User: The target is a bacterial DUF6883 domain-containing protein.

Target sequence: MRLPHGDQAIVEMVKLQEYCLSPTHPRGRHKARVFAAVLGITADNAEILRDALLRAALAGDAILTSQDAFGQRYVIDFQMQGPRGTAIVRSAWIVRTGEHIPRLTSCYVR

Starting minibinder: MEALFQKGYNFFETVEKIAVAGGDPELFHDAAEIQIDLSAAREQGDSDALKVAIKPTYESARKKALELLNQ

Structure prediction before any mutation:
């Protein structure tokens, strides 16, 4: 299915730079290492990942993974090319209860 | 690695359910984010990343979940 309102999806640079691509985040640094090694993406060129995530939110195949009182969560797997190579990225999204716009919660190289 | 992954994943899934029932969105979102990190560690074959994803938050999440169950 398509991500609801995927053309309005929010990808916060702080989420990418301080978590998914952060070499110092307790959990995120392990994901950041793989982004750098496989795709050549780091906090310094995070725009490449943000733009790919926005394209995935617009046109990717979203799978509803859960529904609860806090919202609906979706996963989109998509292929992207970075400076060092090509990989499949898993992105996780939420549409919070009372909102209609999906927000990126996390992503990692598969 | 699979046994540790399943134990961690199931634990934080339970924390999510408790957080929903207790009306604690911050605990819910923290647990959900940790489950994503556990999945990444398993798929990447990184047992050290799996332990790191569980260890820092396990005791605090357990304590908070128990508080919600007793309210």
């Amino acid at each position: 299915m398509r991500l609801p309102h995927g053309d309005q999806a929010i990808v916060e640079m702080v989420k990418l730079q301080e978590y998914c691509l952060s070499p110092t985040h307790p959990r995120g640094r392990h994901k950041a290492r793989v982004f750098a090694a496989v795709l050549g993406i780091t906090a310094d060129n995070a725009e490449i990942l943000r733009d790919a995530l926005l394209r995935a939110a617009l046109a990717g195949d979203a799978i509803l993974t859960s529904q609860d009182a806090f919202g609906q969560r979706y996963v989109i797997d998509f292929q992207m090319q970075g400076p060092r190579g090509t990989a499949i990225v898993r992105s996780a999204w939420i549409v919070r209860t009372g909102e209609h716009i999906p927000r990126l919660t996390s992503c990692y190289v598969r | 690695m699979e046994a540790l992954f399943q134990k961690g994943y199931n634990f934080f899934e339970t924390v999510e359910k408790i957080a929903v029932a207790g009306g604690d969105p911050e605990l819910f979102h923290d647990a959900a984010e940790i489950q994503i990190d556990l999945s990444a560690a398993r798929e990447q074959g990184d047992s050290d990343a799996l332990k790191v994803a569980i260890k820092p938050t396990y005791e605090s999440a357990r304590k908070k979940a128990l508080e919600l169950l007793n309210q």

Model: Every structure and binding outcome here is a computer prediction, not a measurement.

User: Does glutamine in place of the binder's Asp37 push predicted affinity up or down?

Model: Down. In the starting design, our first reference, Asp37 on helix 2 forms salt bridges with target Arg27 and Lys31 and a hydrogen bond to target Tyr19. The variant has no reliable pose, but glutamine is neutral, so lost charge pairing is a likely cause.

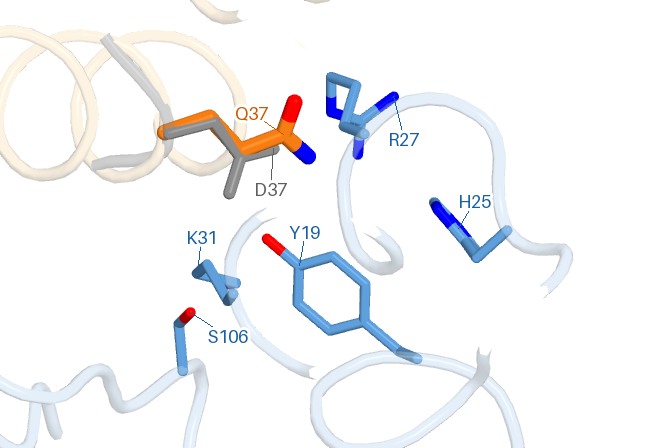
Glutamine in place of binder Asp37, with the old side chain gray, the new one orange, and target residues including Tyr19, Arg27 and Lys31 blue. These views use one predicted model apiece and draw its polar contacts as dashes; the text follows the consensus of the predictions, so the two can differ.

User: In what direction, if any, would valine in place of binder Asp37 move binding?

Model: Downward, by prediction, again with an uncertain pose. Valine's side chain can supply neither the salt bridges nor the hydrogen bond.

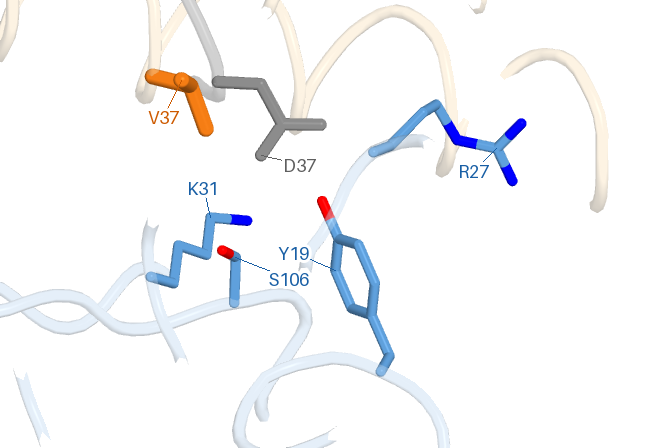
Valine in place of binder Asp37, with target Tyr19, Arg27 and Lys31.

User: With tyrosine in place of Asp37, does the binder hold on any differently?

Model: Yes, it is predicted to lose hold, and no dependable pose emerges. All three replacements remove a negative charge beside two positive target residues, which suggests that the charge matters. Asp37 stays.

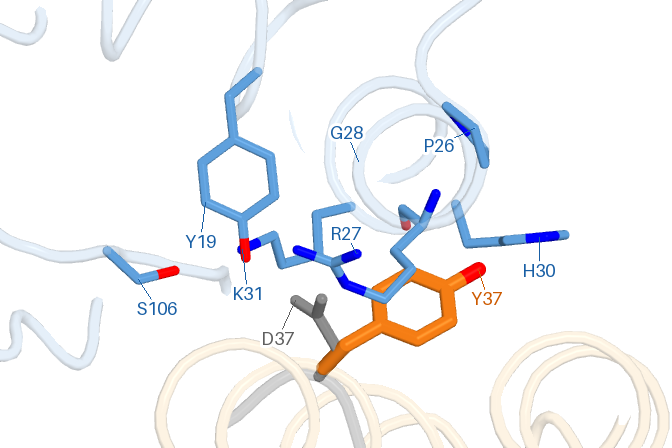
Tyrosine in place of binder Asp37, overlaid on the reference pose near target Tyr19, Arg27 and Lys31.

User: Which way does affinity move with methionine in place of binder Ile36?

Model: Nowhere; predicted affinity stays put. Ile36, on helix 2, rests against the target's strand residues Ala92, Ser106 and Tyr108. Flexible methionine keeps those contacts and reaches target Arg90 without evident benefit, so isoleucine remains.

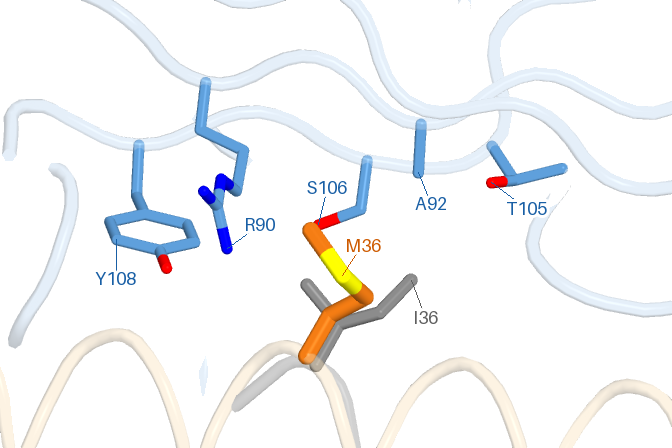
Methionine in place of binder Ile36, with target Arg90, Ala92, Ser106 and Tyr108.

User: Tell me whether methionine in place of binder Ser39 leaves binding better or worse than the reference.

Model: Neither; computed binding looks about equal. This helix 2 serine only grazes target Tyr108, and methionine merely brushes that residue and target Arg90. The position seems peripheral, and the edit is dropped.

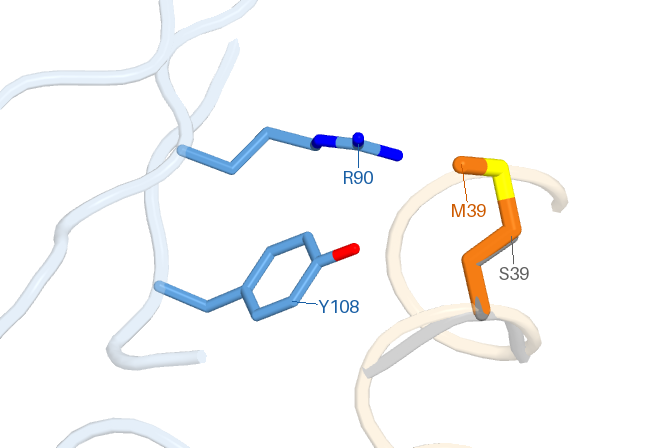
Methionine in place of binder Ser39, with target Arg90 and Tyr108.

User: Would you expect leucine in place of binder Ala49 to push affinity up or down?

Model: Neither direction, the prediction suggests. Ala49, on helix 3, lies against target His30. Leucine keeps that contact and adds target Arg27, so there appears to be room but little to gain. Alanine stays.

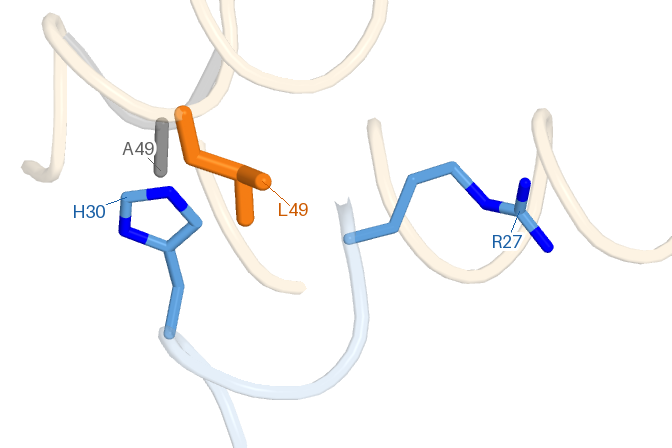
Leucine in place of binder Ala49, with target Arg27 and His30.

User: In what direction, if any, would aspartate in place of binder Val52 move binding?

Model: Upward, by a large predicted margin, making this the new reference. Valine, on helix 3, only skims target Pro26, Arg29 and His30. Aspartate forms a salt bridge with Arg29 and both touches and hydrogen-bonds to His30. Elsewhere, binder Ala40 and Gln44 lose their packing against target Lys31 and Val34, respectively. The gain could come from the new polar contacts, from removing a hydrophobic, branched residue beside a polar patch, or both.

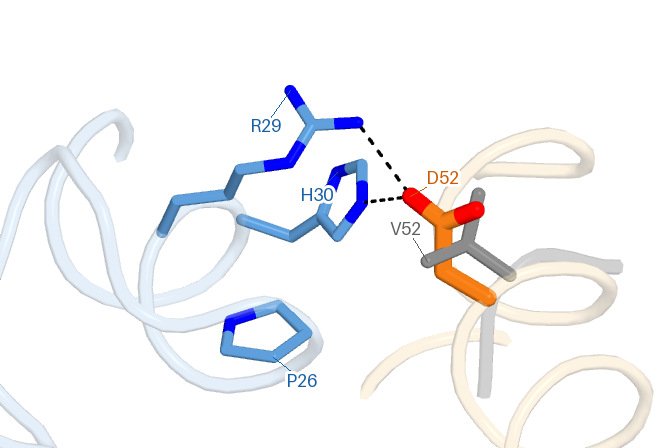
Aspartate in place of binder Val52, with target Pro26, Arg29 and His30.

User: If we put valine in place of Ala49, does the binder hold on any differently?

Model: Yes, its predicted hold is far weaker. Alanine sits against target His30, whereas the variant cannot be placed with confidence. Valine branches at its beta carbon, next to the backbone, which may crowd this spot or strain the helix.

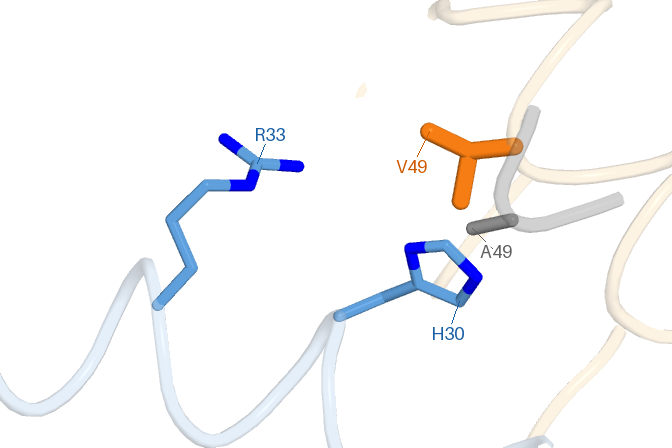
Valine in place of binder Ala49, with target His30 and Arg33.

User: Which direction does affinity move with leucine in place of binder Ile36?

Model: Downward, as modelled. Leucine keeps target Ala92 but loses Ser106 and Tyr108, and binder Asp37 stops packing against target Tyr19. Isoleucine and methionine both span this strand surface, so coverage probably matters more than hydrophobicity alone.

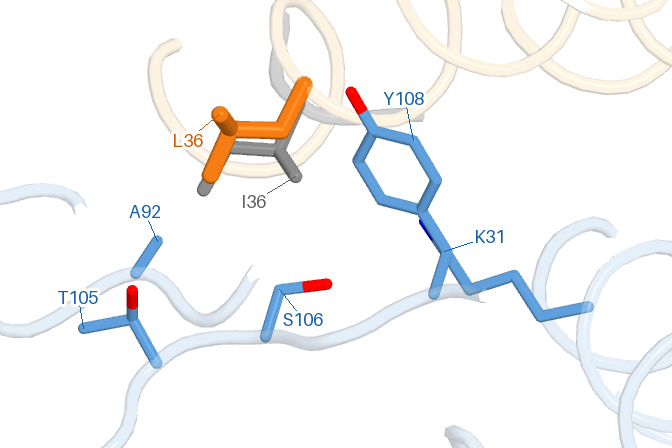
Leucine in place of binder Ile36, with target Ala92, Ser106 and Tyr108.

User: Tell me whether tyrosine in place of binder Asp46 leaves binding better or worse.

Model: Far worse, in the prediction. Asp46, in the loop between helices 2 and 3, makes a salt bridge with target Arg33. Tyrosine scarcely reaches target Arg33 and Val34, apparently giving up a charge pair for almost no packing.

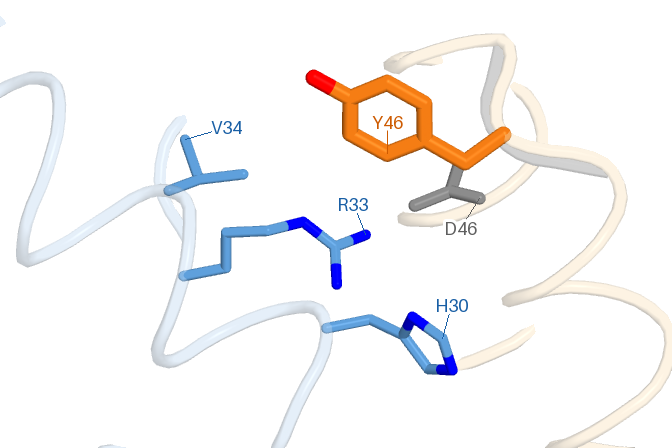
Tyrosine in place of binder Asp46, with target Arg33 and Val34.

User: What is your view on threonine in place of binder Ala49: affinity up or down?

Model: Down sharply, by prediction. Threonine keeps the contact with target His30 and adds a hydrogen bond to it, while binder Ala32 meets target Arg73, so the contacts don't explain the loss. Beta branching may: threonine and valine share it, while leucine, tolerated in the earlier reference, lacks it.

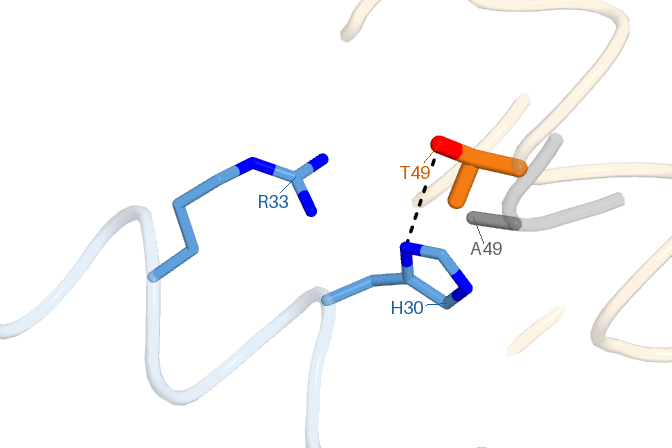
Threonine in place of binder Ala49, with target His30 and Arg33.

User: Where, if anywhere, would glutamate in place of binder Pro25 move binding?

Model: Upward in the prediction, and this variant becomes the reference. Both residues, early in helix 2, lean on Phe70 in a target loop. Binder Val20 gains packing with target Asp68, and binder Phe28 with target Ile94, although binder Glu16 now lies near the like-charged Asp68. Replacing proline may let the helices settle differently, or the added charge may help.

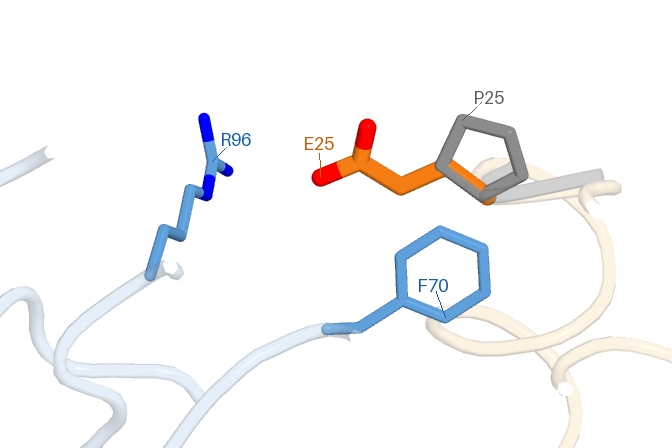
Glutamate in place of binder Pro25, with target Phe70 and Arg96.

User: With aspartate in place of Glu43, does the binder hold on any differently?

Model: Not really; the computed hold is much as before. Glu43, on helix 2, pairs with target Arg90 and Arg110 and hydrogen-bonds to target Tyr108. The shorter acid loses only the Arg90 bridge, while binder Ala40 and Gln44 regain their packing, perhaps compensating. Glutamate stays.

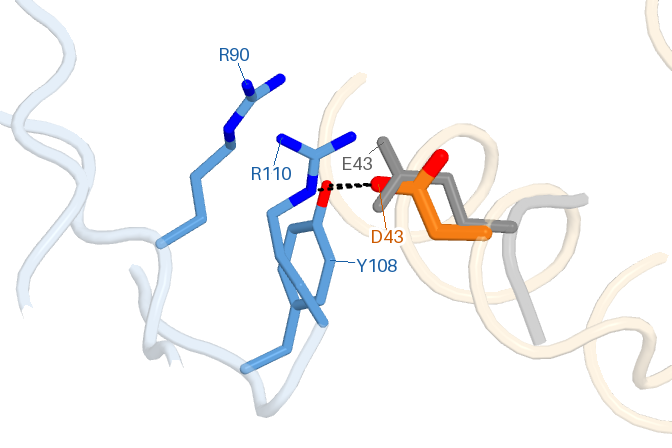
Aspartate in place of binder Glu43, with target Arg90, Tyr108 and Arg110.

User: Which way does affinity go with lysine in place of binder Gln44?

Model: It is expected to stay put. Gln44, late in helix 2, hydrogen-bonds to the backbone of target Val109. Lysine does too, and also bonds to the backbone of target Arg110. Either donor seems adequate, and the reference stands.

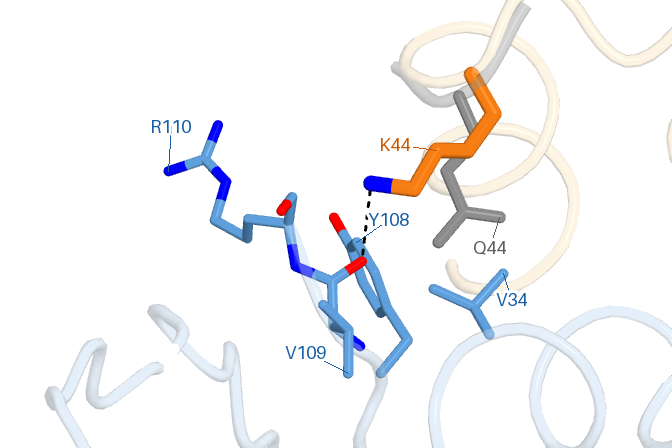
Lysine in place of binder Gln44, with target Val109 and Arg110.

User: Is binding better or worse than the reference with phenylalanine in place of binder His29?

Model: Worse, as computed. His29, on helix 2, makes only glancing contact with target Ile94 and Arg96. Phenylalanine presses against both, but binder Phe28 loses Ile94, so the new ring may displace its neighbor's packing.

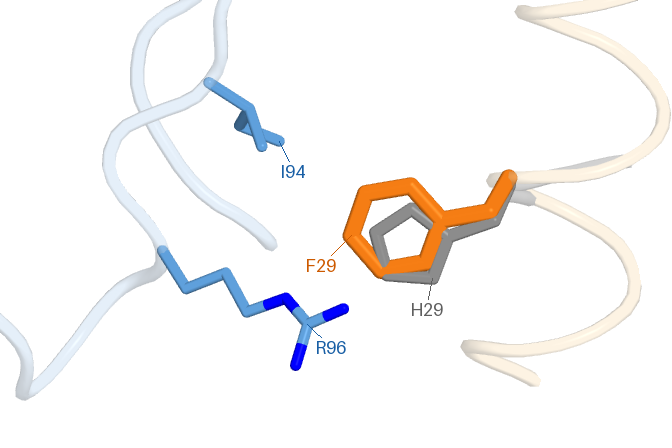
Phenylalanine in place of binder His29, with target Ile94 and Arg96.

User: Do you expect methionine in place of binder Glu25 to push affinity up or down?

Model: Down, with a large predicted drop. Both side chains contact target Phe70. Binder Val20 gains target Ala69, while binder Phe28 loses target Asp68. These small shifts hardly explain the size of the drop; the position may prefer a polar or negative side chain.

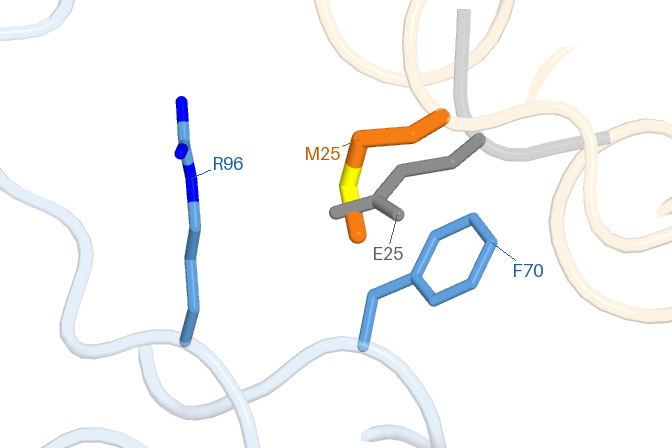
Methionine in place of binder Glu25, with target Phe70 and Arg96.

User: In what direction, if any, would isoleucine in place of binder Ala53 move binding?

Model: Upward, by prediction, giving a new reference. Alanine, on helix 3, by now hardly reaches target Arg27, whereas isoleucine nestles against both Arg27 and His30, plausibly filling a gap. Binder Ala40, Glu43 and Gln44 gain packing with target Lys31, Arg110 and Val34, respectively, though hydrogen bonds to target Tyr108 and Val109 are lost.

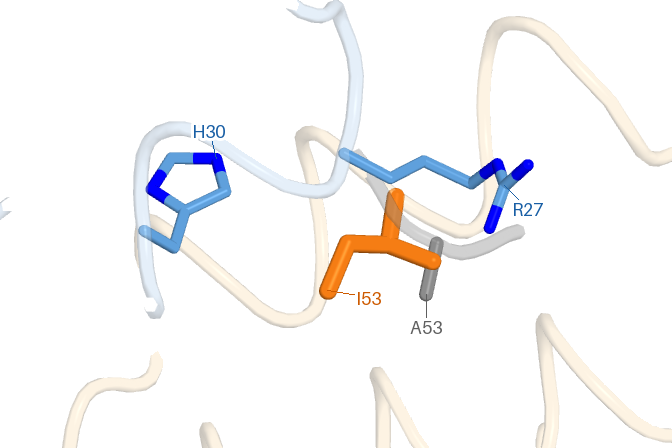
Isoleucine in place of binder Ala53, with target Arg27 and His30.

User: If we put glycine in place of Asp52, does the binder hold on any differently?

Model: Not really; modelled binding is about the same, and aspartate stays. Glycine makes no lasting contact, giving up the salt bridge to target Arg29 and the hydrogen bond to target His30. The earlier gain may therefore owe much to removing valine, or binder Ile53 may now compensate.

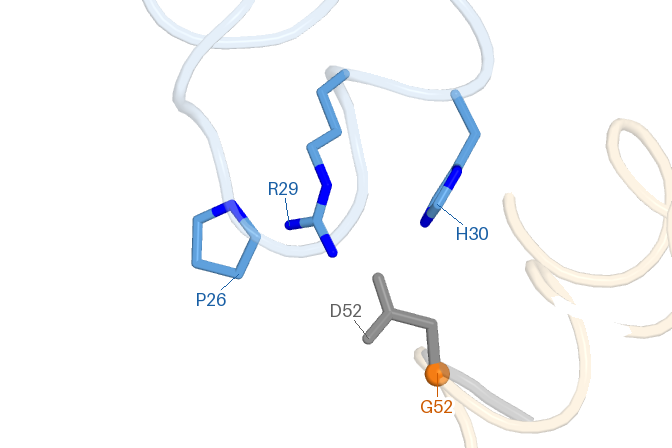
Glycine in place of binder Asp52, with target Pro26, Arg29 and His30.

User: Which design ranks best overall?

Model: The one with glutamate in place of Pro25, aspartate in place of Val52 and isoleucine in place of Ala53. It is predicted to bind far better than the start, with a confidently modelled interface.

Its sequence: MEALFQKGYNFFETVEKIAVAGGDEELFHDAAEIQIDLSAAREQGDSDALKDIIKPTYESARKKALELLNQ

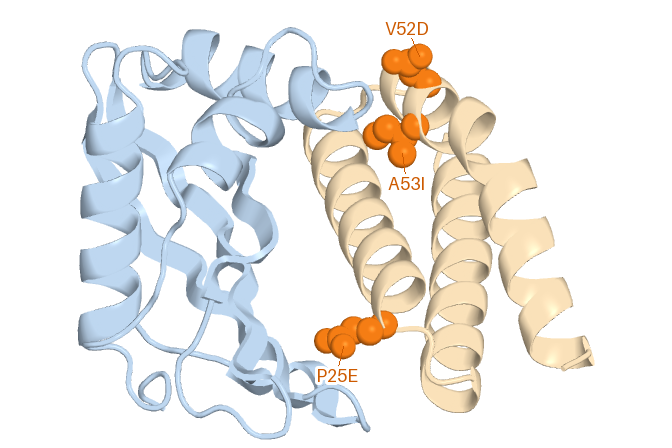
The final complex, with the target pale blue, the binder pale orange and the changed side chains as orange spheres.

User: What does this target want from a binder?

Model: The predictions favor acids facing the target's positive helical patch, above all binder Asp37 against target Arg27 and Lys31, and binder Asp46 against target Arg33. Binder Glu16 and Glu33 also form salt bridges, though no variant tests them. Either acid serves at binder position 43, glutamine or lysine at 44, and aspartate or glycine at 52.

For packing, they favor isoleucine or methionine at binder position 36 across the target's strands, isoleucine at 53 against target Arg27 and His30, alanine at 49, and glutamate at 25 beside target Phe70. In the binder, they argue against removing the acid at 37 or 46, beta branching at 49, valine at 52, leucine at 36, phenylalanine at 29, and proline or methionine at 25.